A binder for this site on a disease resistance protein from Sesamum faced a mixed chemical problem. The target's strands offered backbone groups for hydrogen bonding and nonpolar side chains for burial, but these lay among lysines and glutamates, which are costly to strip of water without a polar partner.

Target sequence: MPQLRHLTVAGRAVLPDPIVTQDSIVMQNLQTLSNIRNFRCTMDIIKRVPNLKKLRICYFGEDRSAEWSYYCLHNVVRLPKLETLFLEVEDFLSLKNITFPTSLKKLTLMYCSIPWEEITVIGSLPNLEVLKLHYNAVKGPEWSQVEGQFLRLKVLGIWKSDLVRLESRKYALS

Starting design, an 80-residue minibinder: MKFEPLEFEGYDVKVYASEDGKTLAFILTEKDNPDEPMIVIIRPDGSVISFPDLKEVDPKDLTPEQLELFKKAYELLLED

Modelled complex:
């Protein structure tokens, strides 16, 4: 299947064996990997999808590792053409465990329970235009926004969130 | 003294704008479920302004360009 452009895994199952086990195959035409459960971002897999533009992954279930390092999320930055990332995490994700590529234009987060203090990791992304935060993807009643972040962000959507107060620190710079 | 909300896709929509008009915020509530609003913030030129800096505006005063920005943003937020 080297001509495959879009792969969506039904039922949010793990990645099919031929993609995982065949180290010699580069899927140069693959642009979308969607609905992948408990995806391991190993360099072996990353090298096989060099033109990937959209990644939709979720982390849940009893077979999920307790250690985030098992999933190698620091390698997501190695996807040089990635424009869209969707992350669903049933419990808690610290952004220390993931490194986003600067090509990213759209980020969707669901459940993740990221504390608002860590939002600056996302706010420093130079090309991010759309941010979607669902189901307490970023959690906490107050967001104190730092000026000079989200420079290209055009659309922010927040729903199903415990956020009640959004502040700006513009006064600190005057 | 509140403005009548804009009706859009089954939501009642309240509209807020920054003093300079460059940031728009739309609060979409379901008529039967007001406790779970969807918040949509749009800034075509890239500045971010906190909610306390936004004033409610009458949805009838939205320009056609502002309505189109909202509709585009809504569709972008529905995409996976």
């Amino acid at each position: 299947m080297p001509q495959l452009r879009h792969l969506t895994v039904a039922g949010r199952a793990v990645l099919p064996d031929p993609i995982v086990t065949q180290d010699s195959i580069v899927m140069q035409n693959l642009q979308t990997l969607s609905n992948i459960r408990n995806f391991r971002c190993t360099m072996d897999i990353i090298k096989r999808v060099p033109n990937l533009k959209k990644l939709r992954i979720c982390y849940f279930g009893e077979d999920r590792s307790a250690e985030w390092s098992y999933y190698c999320l620091h390698n997501v930055v190695r996807l040089p053409k990635l424009e869209t990332l969707f992350l669903e995490v049933e419990d808690f994700l610290s952004l220390k465990n993931i490194t986003f590529p600067t090509s990213l234009k759209k980020l969707t987060l669901m459940y993740c329970s990221i504390p608002w203090e860590e939002i600056t990791v996302i706010g420093s992304l130079p090309n991010l235009e759309v941010l979607k935060l669902h189901y307490n993807a970023v959690k906490g009643p107050e967001w104190s926004q730092v000026e000079g972040q989200f420079l290209r962000l055009k659309v922010l959507g927040i729903w199903k969130s415990d956020l009640v107060r959004l502040e700006s620190r513009k006064y600190a710079l005057s | 003294m509140k403005f009548e909300p804009l009706e859009f896709e089954g939501y009642d929509v309240k509209v807020y704008a920054s003093e300079d008009g460059k940031t728009l915020a739309f609060i979409l509530t379901e008529k039967d479920n007001p406790d779970e609003p969807m918040i949509v913030i749009i800034r075509p030129d890239g500045s971010v302004i906190s909610f306390p800096d936004l004033k409610e505006v009458d949805p009838k005063d939205l320009t056609p360009e502002q309505l189109e920005l909202f509709k585009k943003a809504y569709e972008l937020l529905l995409e996976d």

All structures were computed, so every binding effect described here is a prediction rather than a measurement.

## Variant 1: M38→E and F51→I

On the binder, strand residue M38 rested against the target's W159, and loop residue F51 grazed its L166. Benchmarked against the running best, here the starting design, this variant ranked far lower for predicted binding.

E38 kept W159 and formed a salt bridge with the target's K160, while I51 contacted L166 and E167. These added contacts did not explain the loss, and neither mutation could be blamed alone.

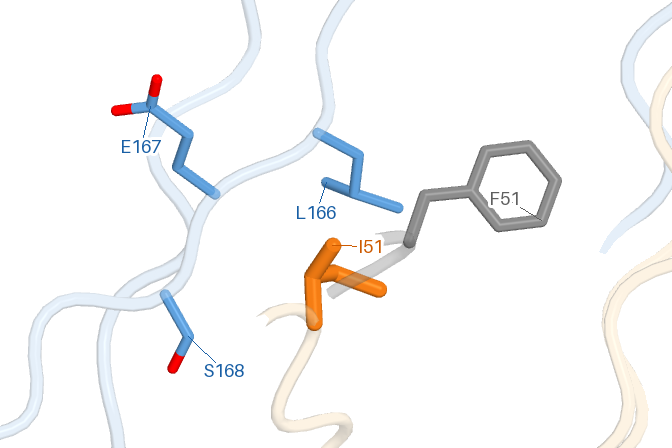
F51→I near the target's L166, E167 and S168, with the old side chain gray, the new one orange and target residues blue. The close-ups each come from a single predicted structure, whose polar contacts are dashed; only those that persist from model to model count as bonds in the text.

## Variant 2: S50→Y and A73→I

The binder's loop residue S50 brushed the target's S168, and helix residue A73 sat against its V155. With S50→Y and A73→I, the binder was predicted to grip the target far worse.

Y50 met the target's E147 and I73 stayed on V155, but the binder's L76 lost its backbone hydrogen bond to K106, and L77 left G157. Extra bulk may have displaced the helix, though the mutations were not separated.

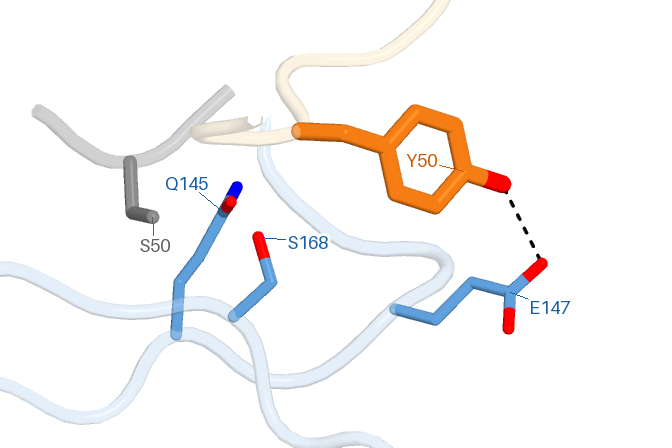
S50→Y with the target's Q145, E147 and S168, the old binder overlaid on the new pose.

## Variant 3: I49→V

The binder's I49, in a loop, had no stable contact with the target. In summary, I49→V moved predicted binding upward.

V49 lay against the target's Q145. Valine keeps isoleucine's branching with one carbon fewer, which perhaps let the loop settle closer. The mutation was carried forward.

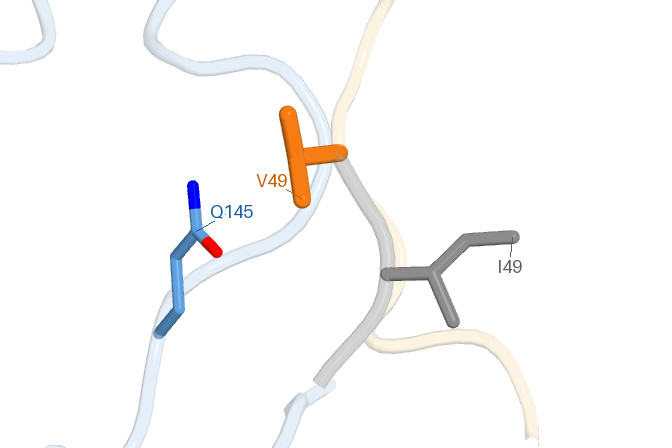
I49→V beside the target's Q145, the old binder overlaid on the new pose.

## Variant 4: F51→Y and D80→Q

The binder's F51 now leaned on the target's L166. Its terminal D80 formed a salt bridge with the target's R56 and a backbone hydrogen bond to K54. Introduced into the binder, F51→Y and D80→Q compromised the computed affinity.

Y51 contacted Q145 instead of L166. Q80 kept the K54 bond but offered R56 only a neutral hydrogen bond. Giving up either the nonpolar contact or the charge pair could have been responsible.

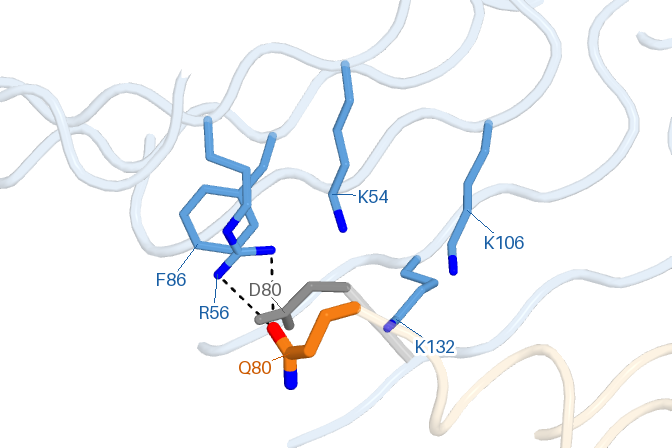
D80→Q with the target's K54, R56, F86, K106 and K132.

## Variant 5: R43→I

The binder's loop residue R43 was hydrogen-bonded to the target's K154, backbone to backbone. R43→I left predicted binding about flat against the running best.

I43 retained that bond and added contact with the target's L153. A main-chain bond can survive a change of side chain, which probably explained the tolerance. Arginine stayed for now.

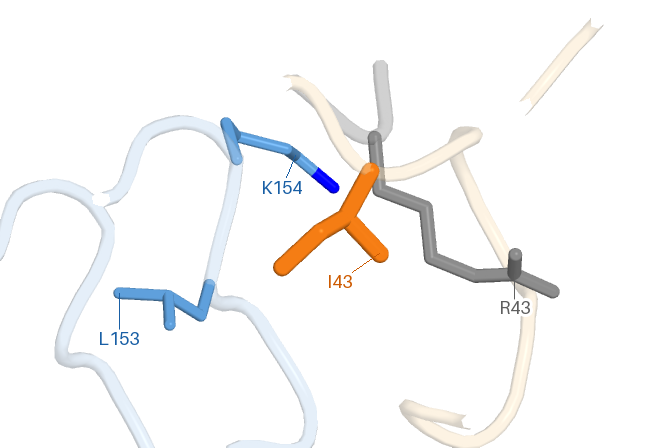
R43→I beside the target's L153 and K154.

## Variant 6: L77→S and E79→A

The binder's helix residue L77 nestled against the target's K132, V155, G157 and W159, with a backbone hydrogen bond to K132. Nearby, E79 made backbone hydrogen bonds to the target's K106 and K132. Benchmarked against the running best, this variant ranked far lower for modelled binding.

Both positions kept only their bonds to K132. Small, polar serine probably left the leucine's patch uncovered, though the lost K106 bond may also have mattered.

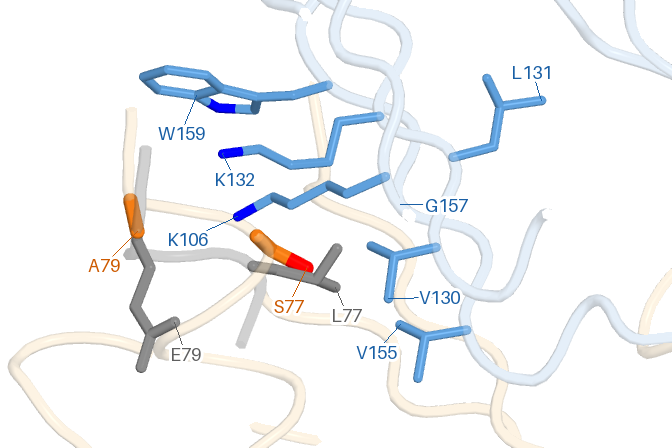
L77→S and E79→A with the target's K106, V130, L131, K132, V155, G157 and W159.

## Variant 7: L77→A

This variant changed only the binder's L77, which covered the target's K132, V155, G157 and W159. With L77→A, the binder was expected to grip far worse.

A77 preserved the backbone bond to K132 but none of the packing. Alanine is nonpolar and suits helices, so missing bulk was the likely cause. Shrinking this side chain could also have accounted for the previous result.

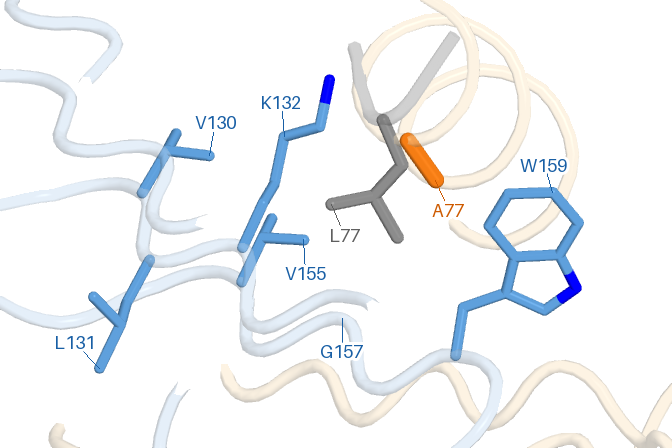
L77→A with the target's V130, L131, K132, V155, G157 and W159.

## Variant 8: V57→I and L77→V

The binder's loop residue V57 made no lasting target contact, while L77 still occupied the patch around the target's G157. In summary, V57→I with L77→V moved predicted binding upward.

I57 also stayed off the target. V77 kept the G157 contact and the K132 bond, and its neighbours rearranged. The binder's L78 took over W159, L76 switched its backbone bond from K106 to K132, and E79 traded its backbone bond to K106 for a salt bridge.

Unlike alanine or serine, valine may have been large enough to cover G157 while letting the helix reseat. Neither mutation was tested alone, and both were carried forward.

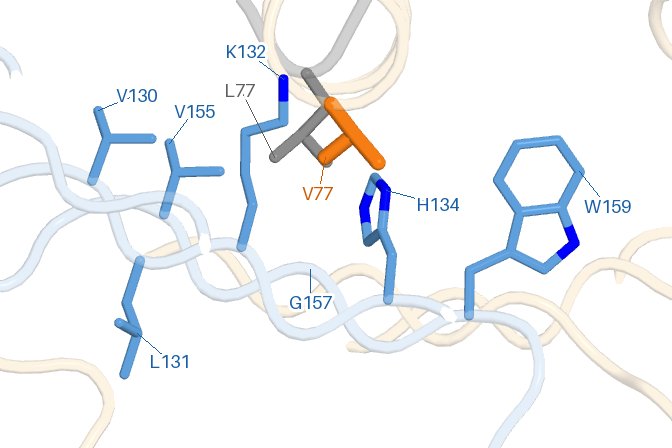
L77→V with the target's V130, L131, K132, H134, V155, G157 and W159.

## Variant 9: R43→F

The binder's R43 still held the target's K154 through the main chain. Introduced into the binder, R43→F roughly conserved the predicted affinity.

F43 kept the bond and lay against the target's L153 and K154, and the binder's D45 gained a salt bridge to K154. However, the binder's V48 lost its contacts with both residues, including a backbone bond to L153. Gains and losses apparently cancelled, and the running best was unchanged.

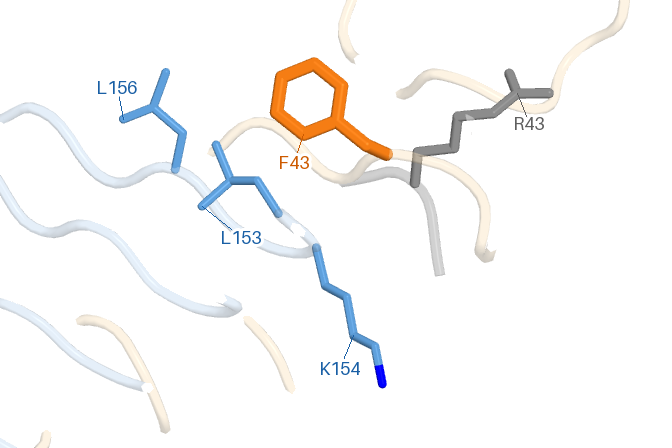
R43→F beside the target's L153, K154 and L156.

## Variant 10: R43→F and P52→K

Here the binder's R43, backbone-bonded to the target's K154, changed together with loop residue P52, which had no persistent target contact. The pair sent predicted binding up against the running best.

F43 behaved as before. K52 formed a salt bridge with the target's E147 and touched S168, while the binder's S50 gained a hydrogen bond to E147. Because R43→F alone had been neutral, the gain pointed to P52→K, at least alongside F43. Lysine supplied a complementary charge, and removing proline may have freed the loop. Both mutations were carried forward.

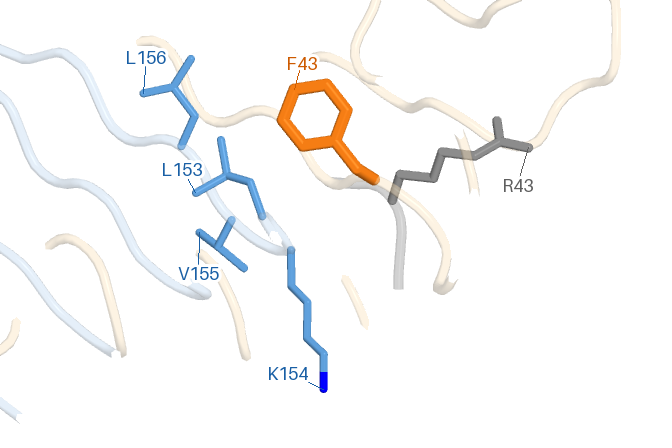
R43→F with the target's L153, K154, V155 and L156.

## Variant 11: I39→V

The binder's strand residue I39 met the target's I158 through both side-chain contact and backbone hydrogen bonding. Benchmarked against the running best, the I39→V variant ranked about equally for predicted binding.

V39 lost the side-chain contact but kept the backbone bond, suggesting that strand pairing mattered more here. Isoleucine was retained.

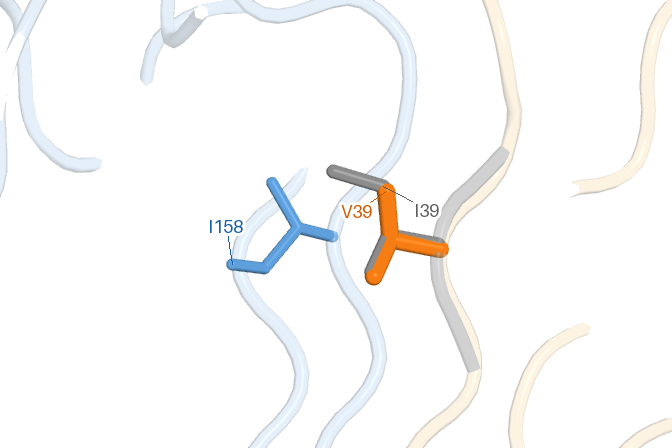
I39→V beside the target's I158.

## Variant 12: V49→I and K52→P

The binder's V49 by now rested on the target's F150, and K52 engaged its E147 and S168. With V49→I and K52→P, both returns to starting residues, the binder was predicted to grip worse.

I49 only skimmed the target's E147 and G148, and P52 had no stable partner. The lost F150 contact and salt bridge were plausible causes, consistent with the earlier gains, but their shares were unresolved.

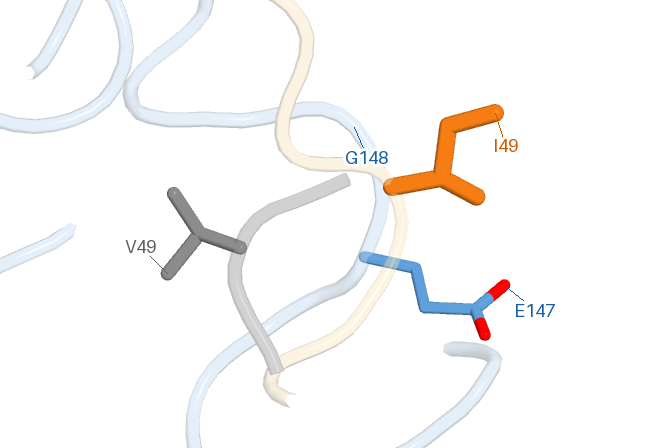
V49→I with the target's E147 and G148, the old binder overlaid on the new pose.

## Variant 13: D45→E and L78→I

The binder's loop residue D45 formed a salt bridge with the target's K154, and helix residue L78 touched its W159. In summary, D45→E with L78→I left predicted binding essentially unmoved.

I78 still reached W159, whereas E45 lost the salt bridge. That charge pair probably contributed little, as is common where water competes. Neither mutation was kept.

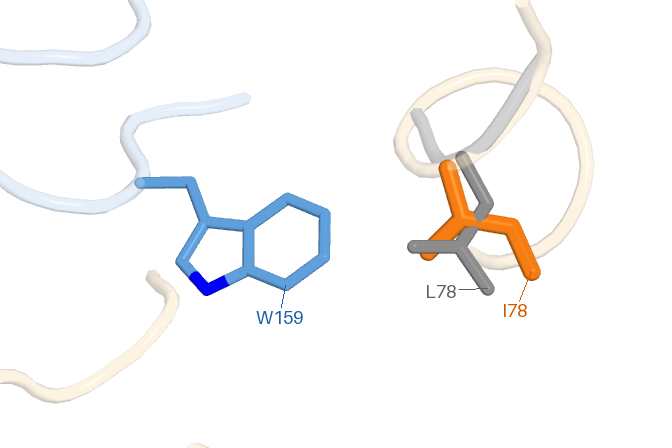
L78→I beside the target's W159.

## Variant 14: S50→Q and F51→R

The binder's S50 hydrogen-bonded to the target's E147. F51 had by now settled among the target's W143, Q145, L156, L166 and E167, with a backbone bond to S168. Introduced into the binder, S50→Q and F51→R compromised the expected affinity.

Q50 had no regular partner, and R51 kept only L166. Charged arginine probably suited this partly nonpolar pocket poorly, although the lost E147 bond could also have contributed.

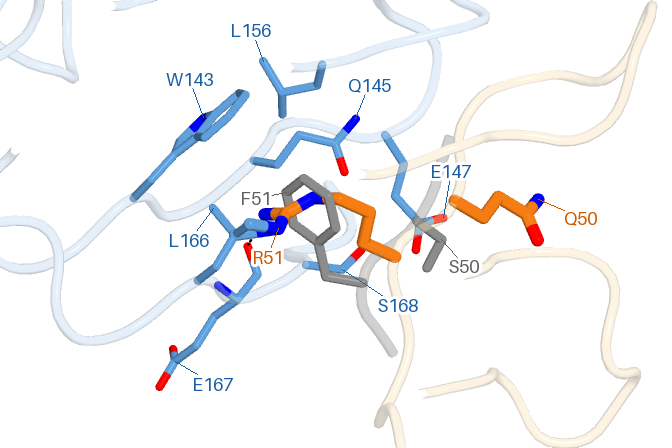
F51→R and S50→Q with the target's W143, Q145, E147, L156, L166, E167 and S168.

## Variant 15: I39→F and S50→R

The binder's I39 paired with the target's I158, and S50 bonded to its E147. These mutations sent modelled binding down against the running best.

F39 preserved the I158 contacts. R50 hardly reached E147 despite its opposite charge, and the binder's K52 lost E147 and S168, while D45 lost K154. A long cation may have disturbed the loop, though I39→F was not excluded as a cause.

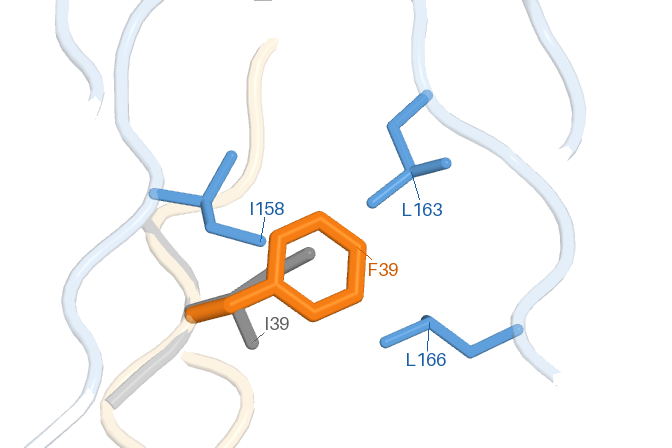
I39→F with the target's I158, L163 and L166.

## What the target wanted

The best design overall was variant 10, carrying R43→F, I49→V, P52→K, V57→I and L77→V. Its predicted binding was far better than the start's, and its interface was modelled with confidence.

Final design: MKFEPLEFEGYDVKVYASEDGKTLAFILTEKDNPDEPMIVIIFPDGSVVSFKDLKEIDPKDLTPEQLELFKKAYELVLED

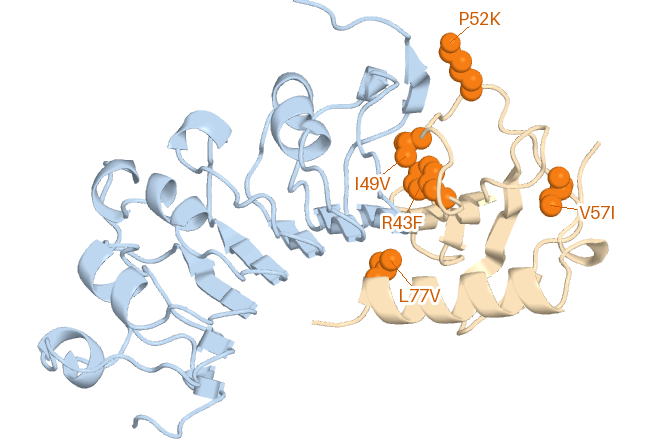
The whole final complex, with the target pale blue, the binder pale orange and side chains that differ from the start as orange spheres.

The predictions favored backbone pairing of binder positions 39, 41 and 43 with the target's I158, L156 and K154. Valine or isoleucine served at 39, and position 43 accepted arginine, isoleucine or phenylalanine.

In the binder's loop, they favored valine at 49 against the target's F150, a small hydrogen-bonding serine at 50 and a cationic lysine at 52 for E147, and phenylalanine at 51 near W143, L156 and L166. Every variant that enlarged position 50 or replaced F51 was predicted to bind worse, though always with a second mutation present.

Around the binder's helix, the predictions favored a medium-sized nonpolar residue at 77 over the target's G157, with M38 and L78 against W159, a small A73 against V155, and acidic residues at the terminus near the target's basic ones. The things to avoid were alanine or serine at 77, a return to isoleucine at 49 or proline at 52, and reliance on an opposite charge that had no good geometry for pairing.